Interviewer: The target is a FaeA-like family protein from Budviciaceae: MINNNKTGEKVTKGAMITEEILDTLIEQCAARYAMVKEKVSLSGDISDETLRLIGPTTNDIAEICVINVYQARYYLLKLMEEGRVLKTGVKKGYPLHWWLIGAEK

The starting binder is a nanobody: QWQLVESGGGLVQAGGSLRLSCTASGFIFRIPLMGWYRQTAGNEREWVAFISRRGRTIYADSVKGRFTISRDNAKNTVYLQMNSLKPEDTAVYYCATYEIRNVFDPSWGQGTPVTVSS

This is the structural model for those sequences.
Amino acid sequence: MINNNKTGEKVTKGAMITEEILDTLIEQCAARYAMVKEKVSLSGDISDETLRLIGPTTNDIAEICVINVYQARYYLLKLMEEGRVLKTGVKKGYPLHWWLIGAEK
Amino acid sequence: QWQLVESGGGLVQAGGSLRLSCTASGFIFRIPLMGWYRQTAGNEREWVAFISRRGRTIYADSVKGRFTISRDNAKNTVYLQMNSLKPEDTAVYYCATYEIRNVFDPSWGQGTPVTVSS
């Protein structure tokens, strides 16, 4: 249940959505990594090609988190600015795919 | 930094059941994903099941319908209920925990052996 408190409360709607997206990314990235049998090393920069094959899309994240795609994109871009996630580059006809940055740094 | 305590392995006849447990040390609310893998001699570890902090589950095709993963957040414990066991389920079963800092290099337990005799 998303807490939709008014102004004056310390739990913001944005903070709750961000936590849900991070949980979803951990779940999705770990599961997708485990399911790819011929997984090549991901301990470096993951290529756009690999990410388009294994990474969840903005819509995948939105559906799991039960938020609209515009909210998902907004918060995912914020997480990217913070160095928490990667995304694919723009490619005609292809959605953005997202991937959680590991803790090696 | 996580210590994982696994239990429940053993010898069982085909068609039987076992329930594995894995309890993680530390703060359970910091474990967004837990799961099970298994390994036979000479092979790499094979993924079996995952469960998220919120209870979402996913299973490998080879165990779907026979195994059930569940999570007790209050006890920081994940269970694997294994029913209708077959000799090919014989393996060492490993618990895994994931957090944001090591999504691709999870923490492992020491493993609990399961032998299914025909």
């Amino acid at each position: 249940m998303i807490n939709n408190n008014k102004t004056g409360e310390k739990v913001t709607k944005g903070a709750m959505i961000t936590e849900e997206i991070l949980d979803t990314l951990i779940e999705q990235c770990a599961a997708r990594y485990a399911m790819v049998k011929e997984k090549v090393s991901l301990s470096g920069d993951i290529s756009d090609e690999t990410l388009r094959l294994i990474g969840p899309t903005t819509n995948d994240i939105a559906e799991i988190c039960v938020i609209n795609v515009y909210q998902a994109r907004y918060y995912l871009l914020k997480l990217m600015e913070e160095g928490r996630v990667l995304k694919t580059g723009v490619k005609k006809g292809y959605p953005l795919h997202w991937w959680l940055i590991g803790a090696e740094k | 930094q996580w210590q994982l305590v696994e239990s429940g392995g053993g010898l069982v006849q085909a068609g039987g059941s076992l329930r594995l447990s894995c309890t993680a040390s530390g703060f359970i609310f910091r474990i967004p994903l837990m799961g099970w893998y298994r390994q036979t001699a000479g092979n790499e570890r094979e993924w079996v099941a995952f469960i998220s902090r919120r209870g979402r589950t996913i299973y490998a095709d080879s165990v779907k319908g026979r195994f059930t993963i569940s999570r007790d957040n209050a006890k920081n414990t994940v269970y694997l209920q294994m029913n209708s066991l077959k000799p090919e389920d014989t393996a060492v079963y490993y618990c895994a925990t994931y957090e944001i800092r090591n999504v691709f290099d999870p923490s492992w337990g020491q493993g609990t052996p399961v032998t299914v005799s025909s």

Where do they meet?

Designer: On a largely helical site. With each chain numbered sequentially, not by antibody convention, the binder's CDR2 residues Arg53, Arg54 and Arg56 form salt bridges with target Asp23, Glu20 and Glu27. Hydrophobic side chains from all three CDR loops and the framework cover target Ile26, Ala30 and their neighbours, and CDR3 reaches a strand bearing target Trp99 and Leu100. Every structure, gain, loss and tie here is computed, not measured.

Interviewer: Do Leu33→Trp and Ile100→Val together hurt or help binding?

Designer: They are predicted to hurt badly. In the starting design, our incumbent, Leu33 of CDR1 rests against target Ile26 and Glu27, and Ile100 of CDR3 against target Ile26 and Leu100. The variant has no reliable pose. Tryptophan may be too bulky beside the helix, but the two effects cannot be separated.

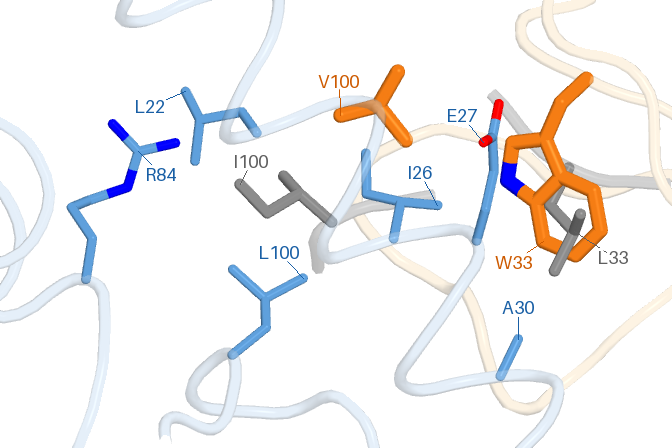
Leu33→Trp and Ile100→Val, with old side chains gray, new ones orange, and target residues including Ile26, Glu27 and Leu100 blue. These views use one predicted model apiece and draw its polar contacts as dashes; some don't hold up in repeat predictions, and the text doesn't count them.

Interviewer: Does Arg101→Asn affect binding?

Designer: It doesn't appear to in the prediction, so the incumbent stays. This CDR3 arginine leans on target Ala103, whereas asparagine only grazes target Gly102 and Ala103. Binder Ile100 also picks up target Leu22. The arginine's contact seems dispensable.

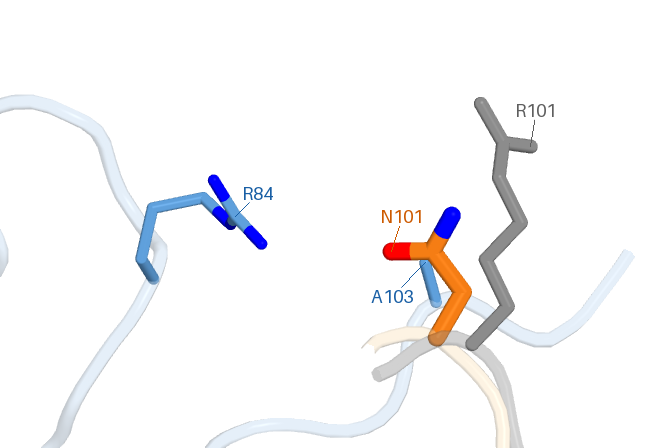
Arg101→Asn with target Arg84 and Ala103.

Interviewer: Is Leu33→Asn an improvement or a regression?

Designer: A predicted regression. Leucine covers target Ile26 and Glu27, and with asparagine the binder cannot be placed confidently. The two are similar in size, which suggests that this spot needs a nonpolar surface.

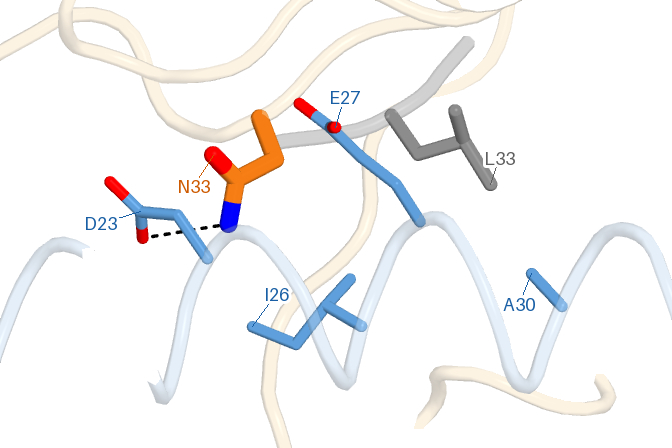
Leu33→Asn with target Asp23, Ile26, Glu27 and Ala30.

Interviewer: Does Phe50→Val with Tyr98→Leu weaken binding?

Designer: Yes, predicted binding drops sharply. Phe50 in CDR2 lies over target Ala30 and Ala31, and Tyr98 in CDR3 meets that same Ala30. Alanines protrude very little, so large rings may be needed to reach them. No dependable pose emerges, and either edit could be responsible.

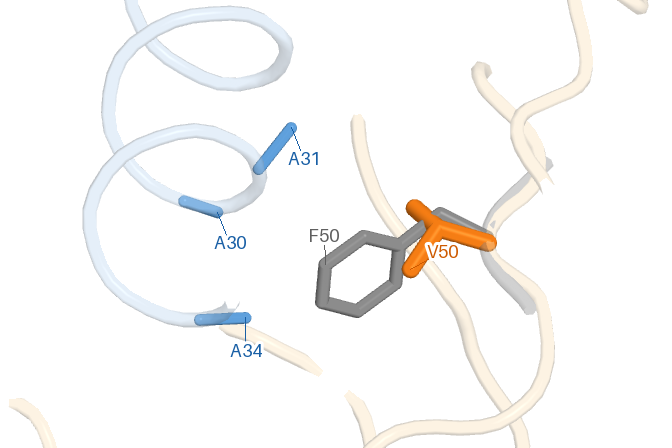
Phe50→Val, laid onto the incumbent's pose, with target Ala30, Ala31 and Ala34.

Interviewer: Do Ile100→Ala and Val103→Thr hurt or help?

Designer: Neither, as modelled, and they are not kept. Both original CDR3 residues touch target Ile26 and Leu100. Afterwards, alanine has no stable partner and threonine just brushes target Ile101. The binder shifts and sheds some contacts, while its Phe104 gains target Ile26 and Ala103, perhaps compensating.

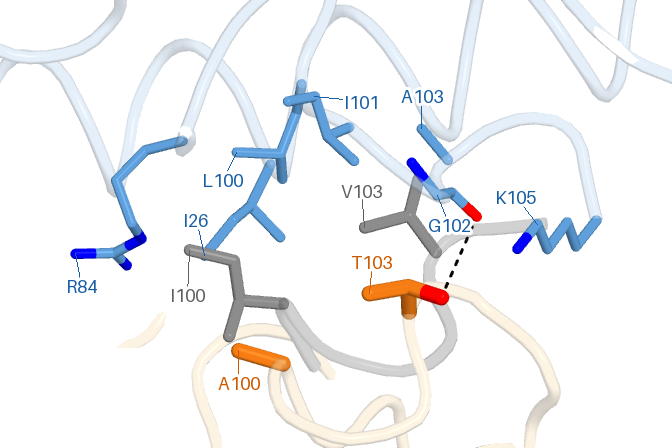
Ile100→Ala and Val103→Thr with target residues including Ile26, Leu100 and Ile101.

Interviewer: Tell me whether Ile28→Thr with Arg54→Gly affects binding.

Designer: Predicted binding is about level, so the incumbent stands. Position 28 in CDR1 makes no lasting contact either way. Glycine gives up the salt bridge to target Glu20, but binder Arg30 gains bridges to target Glu19 and Asp23, which may offset the loss.

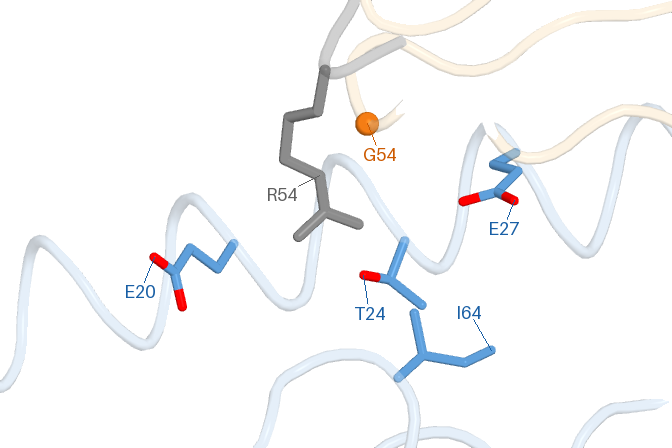
Arg54→Gly with target Glu20, Thr24, Glu27 and Ile64.

Interviewer: Is the design with Tyr98→Asp and Phe104→Tyr an improvement or a regression?

Designer: A large computed regression. In the incumbent's CDR3, Tyr98 covers target Ala30, and Phe104 sits among target Cys29, Tyr33 and Trp99. The variant has no trustworthy pose. Burying aspartate's charge against alanine could be costly, though this pair isolates neither edit.

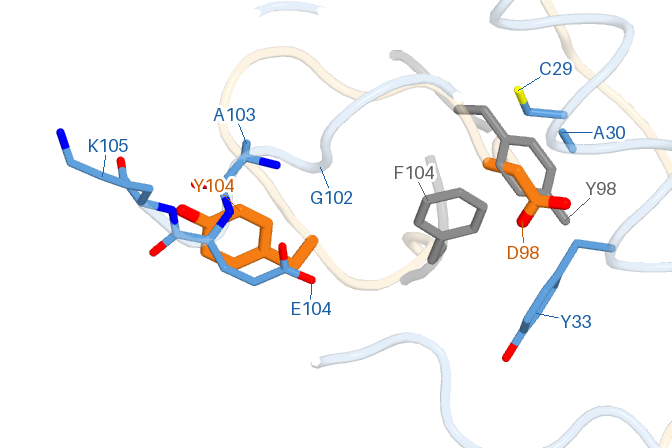
Tyr98→Asp and Phe104→Tyr, laid onto the incumbent's pose, with target residues including Cys29, Ala30 and Tyr33.

Interviewer: Does Val103→Leu weaken binding?

Designer: Yes, it is expected to. Valine fits against target Ile26 and Leu100, while leucine leaves the pose uncertain. It is still hydrophobic, so its greater length or different branching may be the trouble.

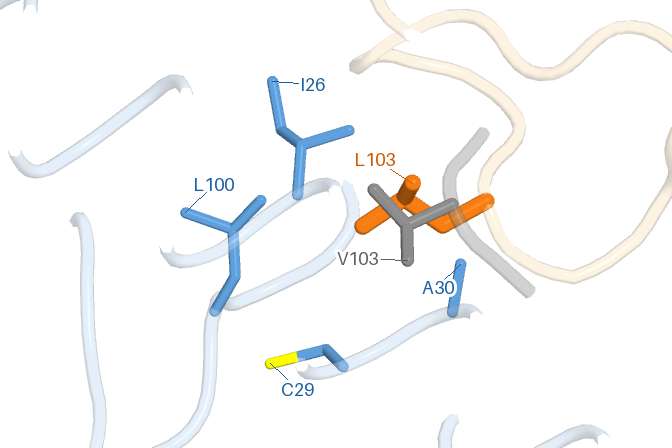
Val103→Leu with target Ile26, Cys29, Ala30 and Leu100.

Interviewer: Does Val103→Ala hurt or help?

Designer: It hurts predicted binding. No clear pose results, but alanine is probably too short to span target Ile26 and Leu100. Threonine, tolerated earlier alongside Ile100→Ala, shares valine's size and branching, so shape seems to matter here.

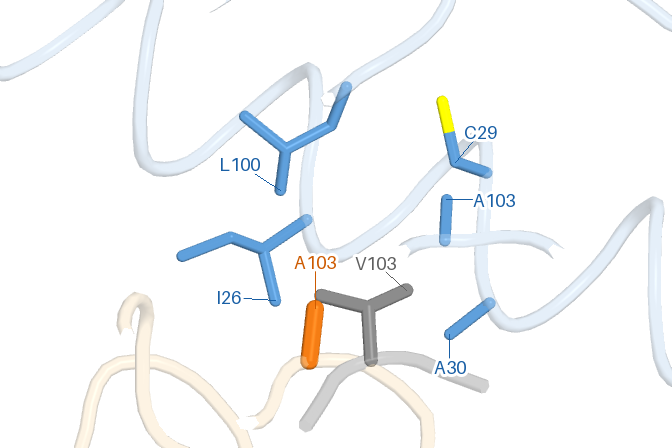
Val103→Ala with target residues including Ile26, Ala30 and Leu100.

Interviewer: Do Arg54→Ser and Arg56→Leu affect binding?

Designer: They seem to: modelled binding weakens greatly. These arginines pair with target Glu20 and Glu27, and Arg56 also lies against target Ile64. Neither replacement can form a salt bridge, and the pose is unresolved. Since an earlier design tolerates glycine at 54, I suspect position 56 or the combined loss of charge.

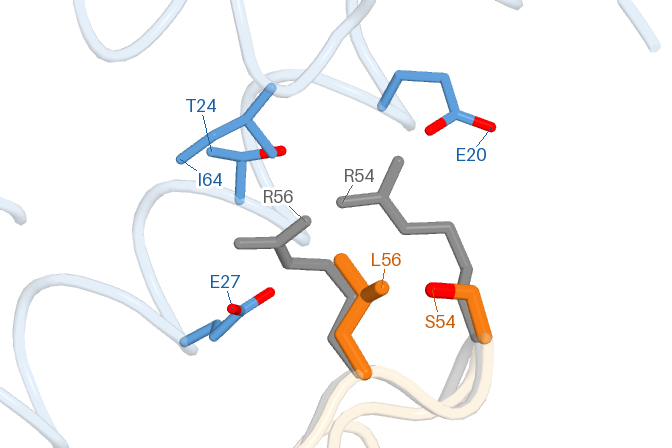
Arg54→Ser and Arg56→Leu, laid onto the incumbent's pose, with target Glu20, Thr24, Glu27 and Ile64.

Interviewer: Is Arg56→Glu an improvement or a regression?

Designer: A regression, by the prediction. An acid replaces the positive partner of target Glu27. Repulsion is a reasonable inference, although there is no reliable pose to show it.

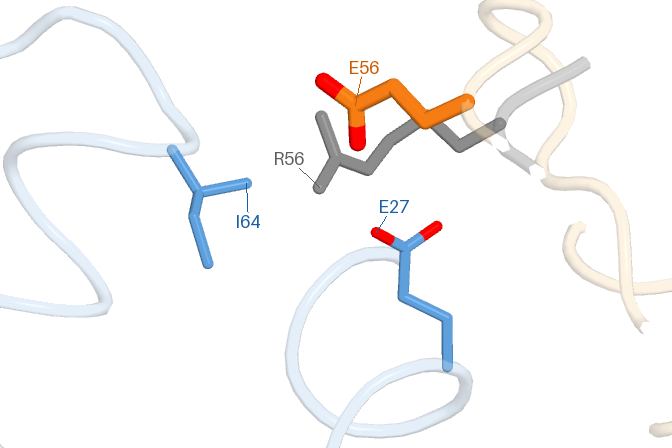
Arg56→Glu with target Glu27 and Ile64.

Interviewer: Does Phe50→Ile weaken binding?

Designer: Yes, the predicted loss is large. The ring over target Ala30 and Ala31 is gone, and the binder finds no convincing placement. Hydrophobicity alone appears insufficient: a branched side chain probably cannot replace that broad, flat face. This also fits the earlier design containing valine here.

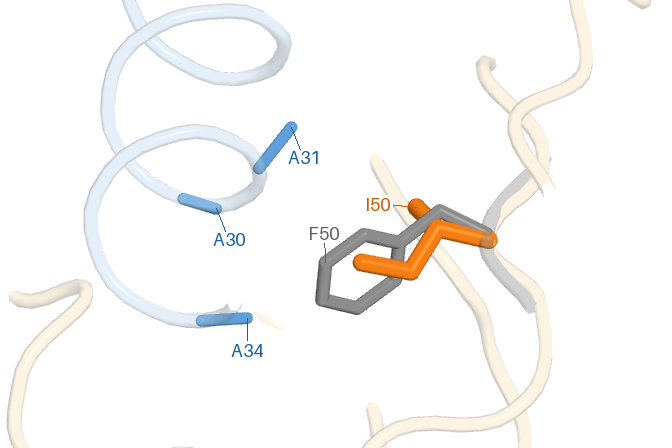
Phe50→Ile, laid onto the incumbent's pose, with target Ala30, Ala31 and Ala34.

Interviewer: Does Arg54→Lys hurt or help?

Designer: It helps predicted binding, and this design becomes the incumbent. Lysine lies against target Glu20 and forms a salt bridge with it, just as arginine does, so the contacts don't explain the gain.

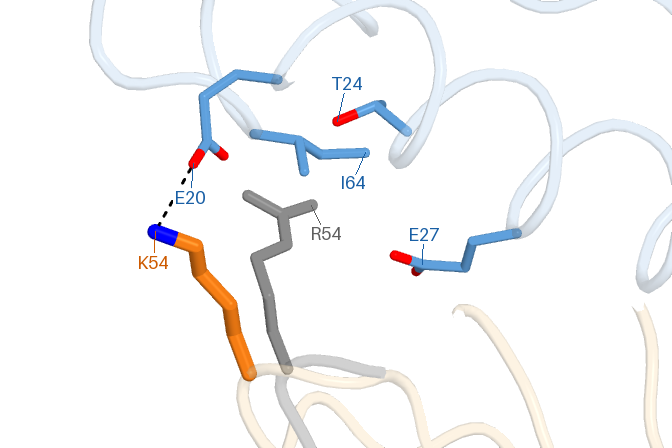
Arg54→Lys with target Glu20, Thr24, Glu27 and Ile64.

Interviewer: Tell me whether Pro32→Asn affects binding.

Designer: It seems to: computed binding weakens. This CDR1 proline rests on target Ile26, whereas asparagine holds no steady contact. New interactions elsewhere, including a bridge from binder Arg56 to target Glu20, do not make up the difference. Proline may supply both nonpolar contact and loop rigidity.

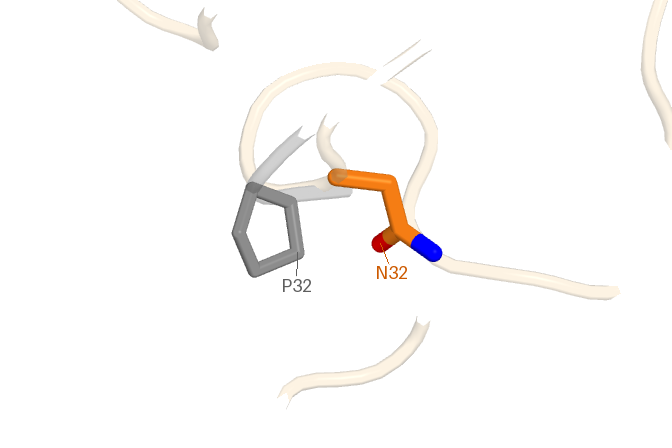
Pro32→Asn, with the old binder laid onto the new pose and no target residue close enough to draw.

Interviewer: Is Glu99→Asp with Arg101→Tyr an improvement or a regression?

Designer: A large predicted improvement, and both CDR3 edits join Lys54 in the incumbent. Either acid at 99 only skims target Ile26. Tyrosine extends position 101's contact from target Ala103 to target Glu104 and Lys105, and binder Ile100 gains packing and a backbone-to-backbone hydrogen bond with target Ala103. Some helix contacts are lost. The loop may sit better against the target's tail, but neither edit can take sole credit.

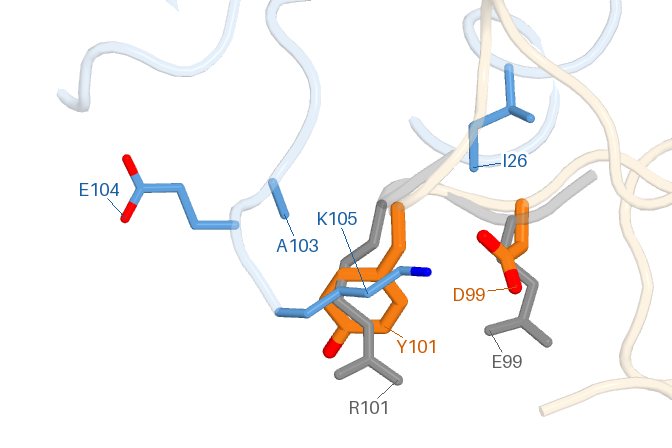
Glu99→Asp and Arg101→Tyr with target Ile26, Ala103, Glu104 and Lys105.

Interviewer: Does Asp99→Met weaken binding?

Designer: Yes, in the prediction it does. Aspartate hardly reaches target Ile26, and methionine has no stable contact. Yet the pose moves: binder Pro32 and Ile100 lose target Ile26, while binder Leu33 gains it. Position 99 may therefore act indirectly, by shaping CDR3.

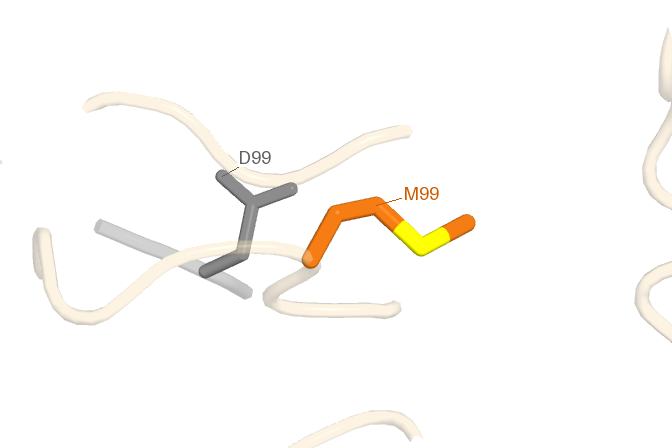
Asp99→Met, with the old binder laid onto the new pose and no target residue close enough to draw.

Interviewer: Do Arg56→His and Ile58→Leu hurt or help?

Designer: They hurt modelled binding severely. In CDR2, Arg56 bridges to target Glu27 and touches target Ile64, while Ile58 meets target Met35. The variant cannot be placed reliably. Histidine is shorter and mostly uncharged, so a lost bridge is plausible, but the leucine may contribute too.

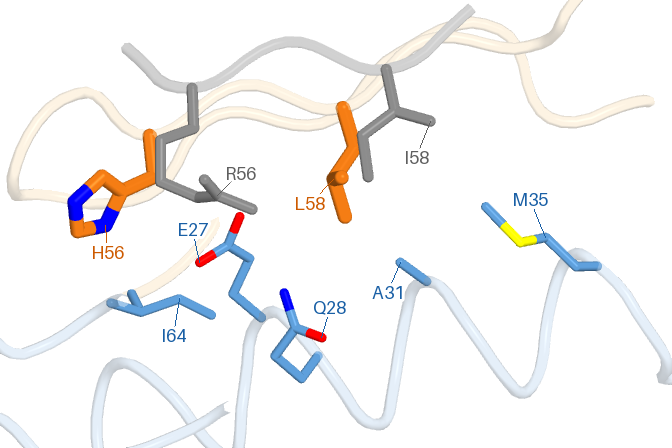
Arg56→His and Ile58→Leu with target residues including Glu27, Met35 and Ile64.

Interviewer: Do Tyr101→Arg and Phe104→Tyr affect binding?

Designer: They seem to: predicted binding improves, and both enter the incumbent. Tyr104 keeps the ring's contacts with target Cys29, Tyr33 and Trp99, trades target Leu42 for Gly102, and adds hydrogen bonds to target Trp99 and the backbone of target Leu100. Arg101 retains only a faint touch on target Ala103, and binder Ile100 loses its backbone bond there.

The new hydroxyl may outweigh those losses, though the edits are not isolated. Tyrosine's fit here also suggests that Tyr98→Asp is the likelier problem in their earlier pairing.

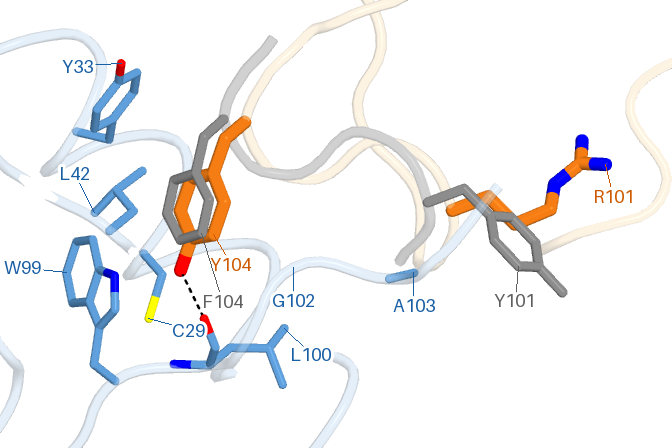
Tyr101→Arg and Phe104→Tyr with target residues including Cys29, Tyr33, Trp99, Leu100 and Ala103.

Interviewer: Which design ranks highest overall?

Designer: That one, with this sequence: QWQLVESGGGLVQAGGSLRLSCTASGFIFRIPLMGWYRQTAGNEREWVAFISRKGRTIYADSVKGRFTISRDNAKNTVYLQMNSLKPEDTAVYYCATYDIRNVYDPSWGQGTPVTVSS

It carries Arg54→Lys, Glu99→Asp and Phe104→Tyr, with position 101 back at arginine. Its predicted binding is far better than the start's, and its interface is modelled with confidence.

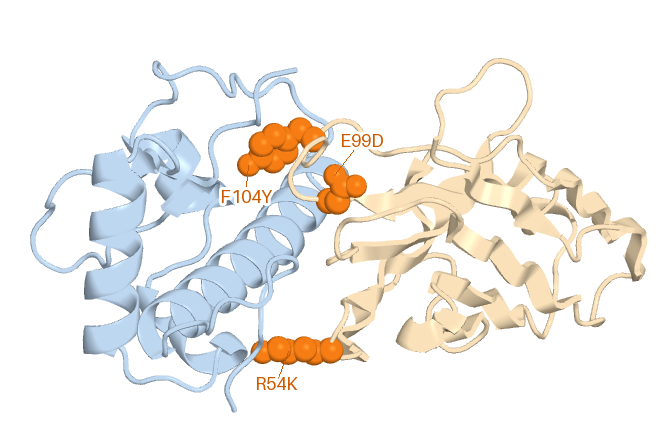
The whole final complex, target pale blue and binder pale orange, with side chains that differ from the start as orange spheres.

Interviewer: What does this target want from a binder?

Designer: The predictions favor positive side chains along the target's acidic stretch of Glu19, Glu20, Asp23 and Glu27. Binder Arg30, Arg53, Lys54 and Arg56 supply them. Every design replacing Arg56 fares worse, while position 54 is more forgiving and does better with lysine than arginine.

Over target Ile26 and the nearby alanines, they favor closely fitted nonpolar surfaces: binder Pro32, Leu33, a valine-sized residue at 103, and rings at 50 and probably 98. Against the target's strand, the best design uses Tyr104, which both packs and hydrogen-bonds. Binder position 99 does better with aspartate than methionine despite scant contact, and 101 accepts several side chains.

The predictions argue against an acid at 56, a branched aliphatic residue at 50, asparagine at 32 or 33, and either lengthening or shortening Val103.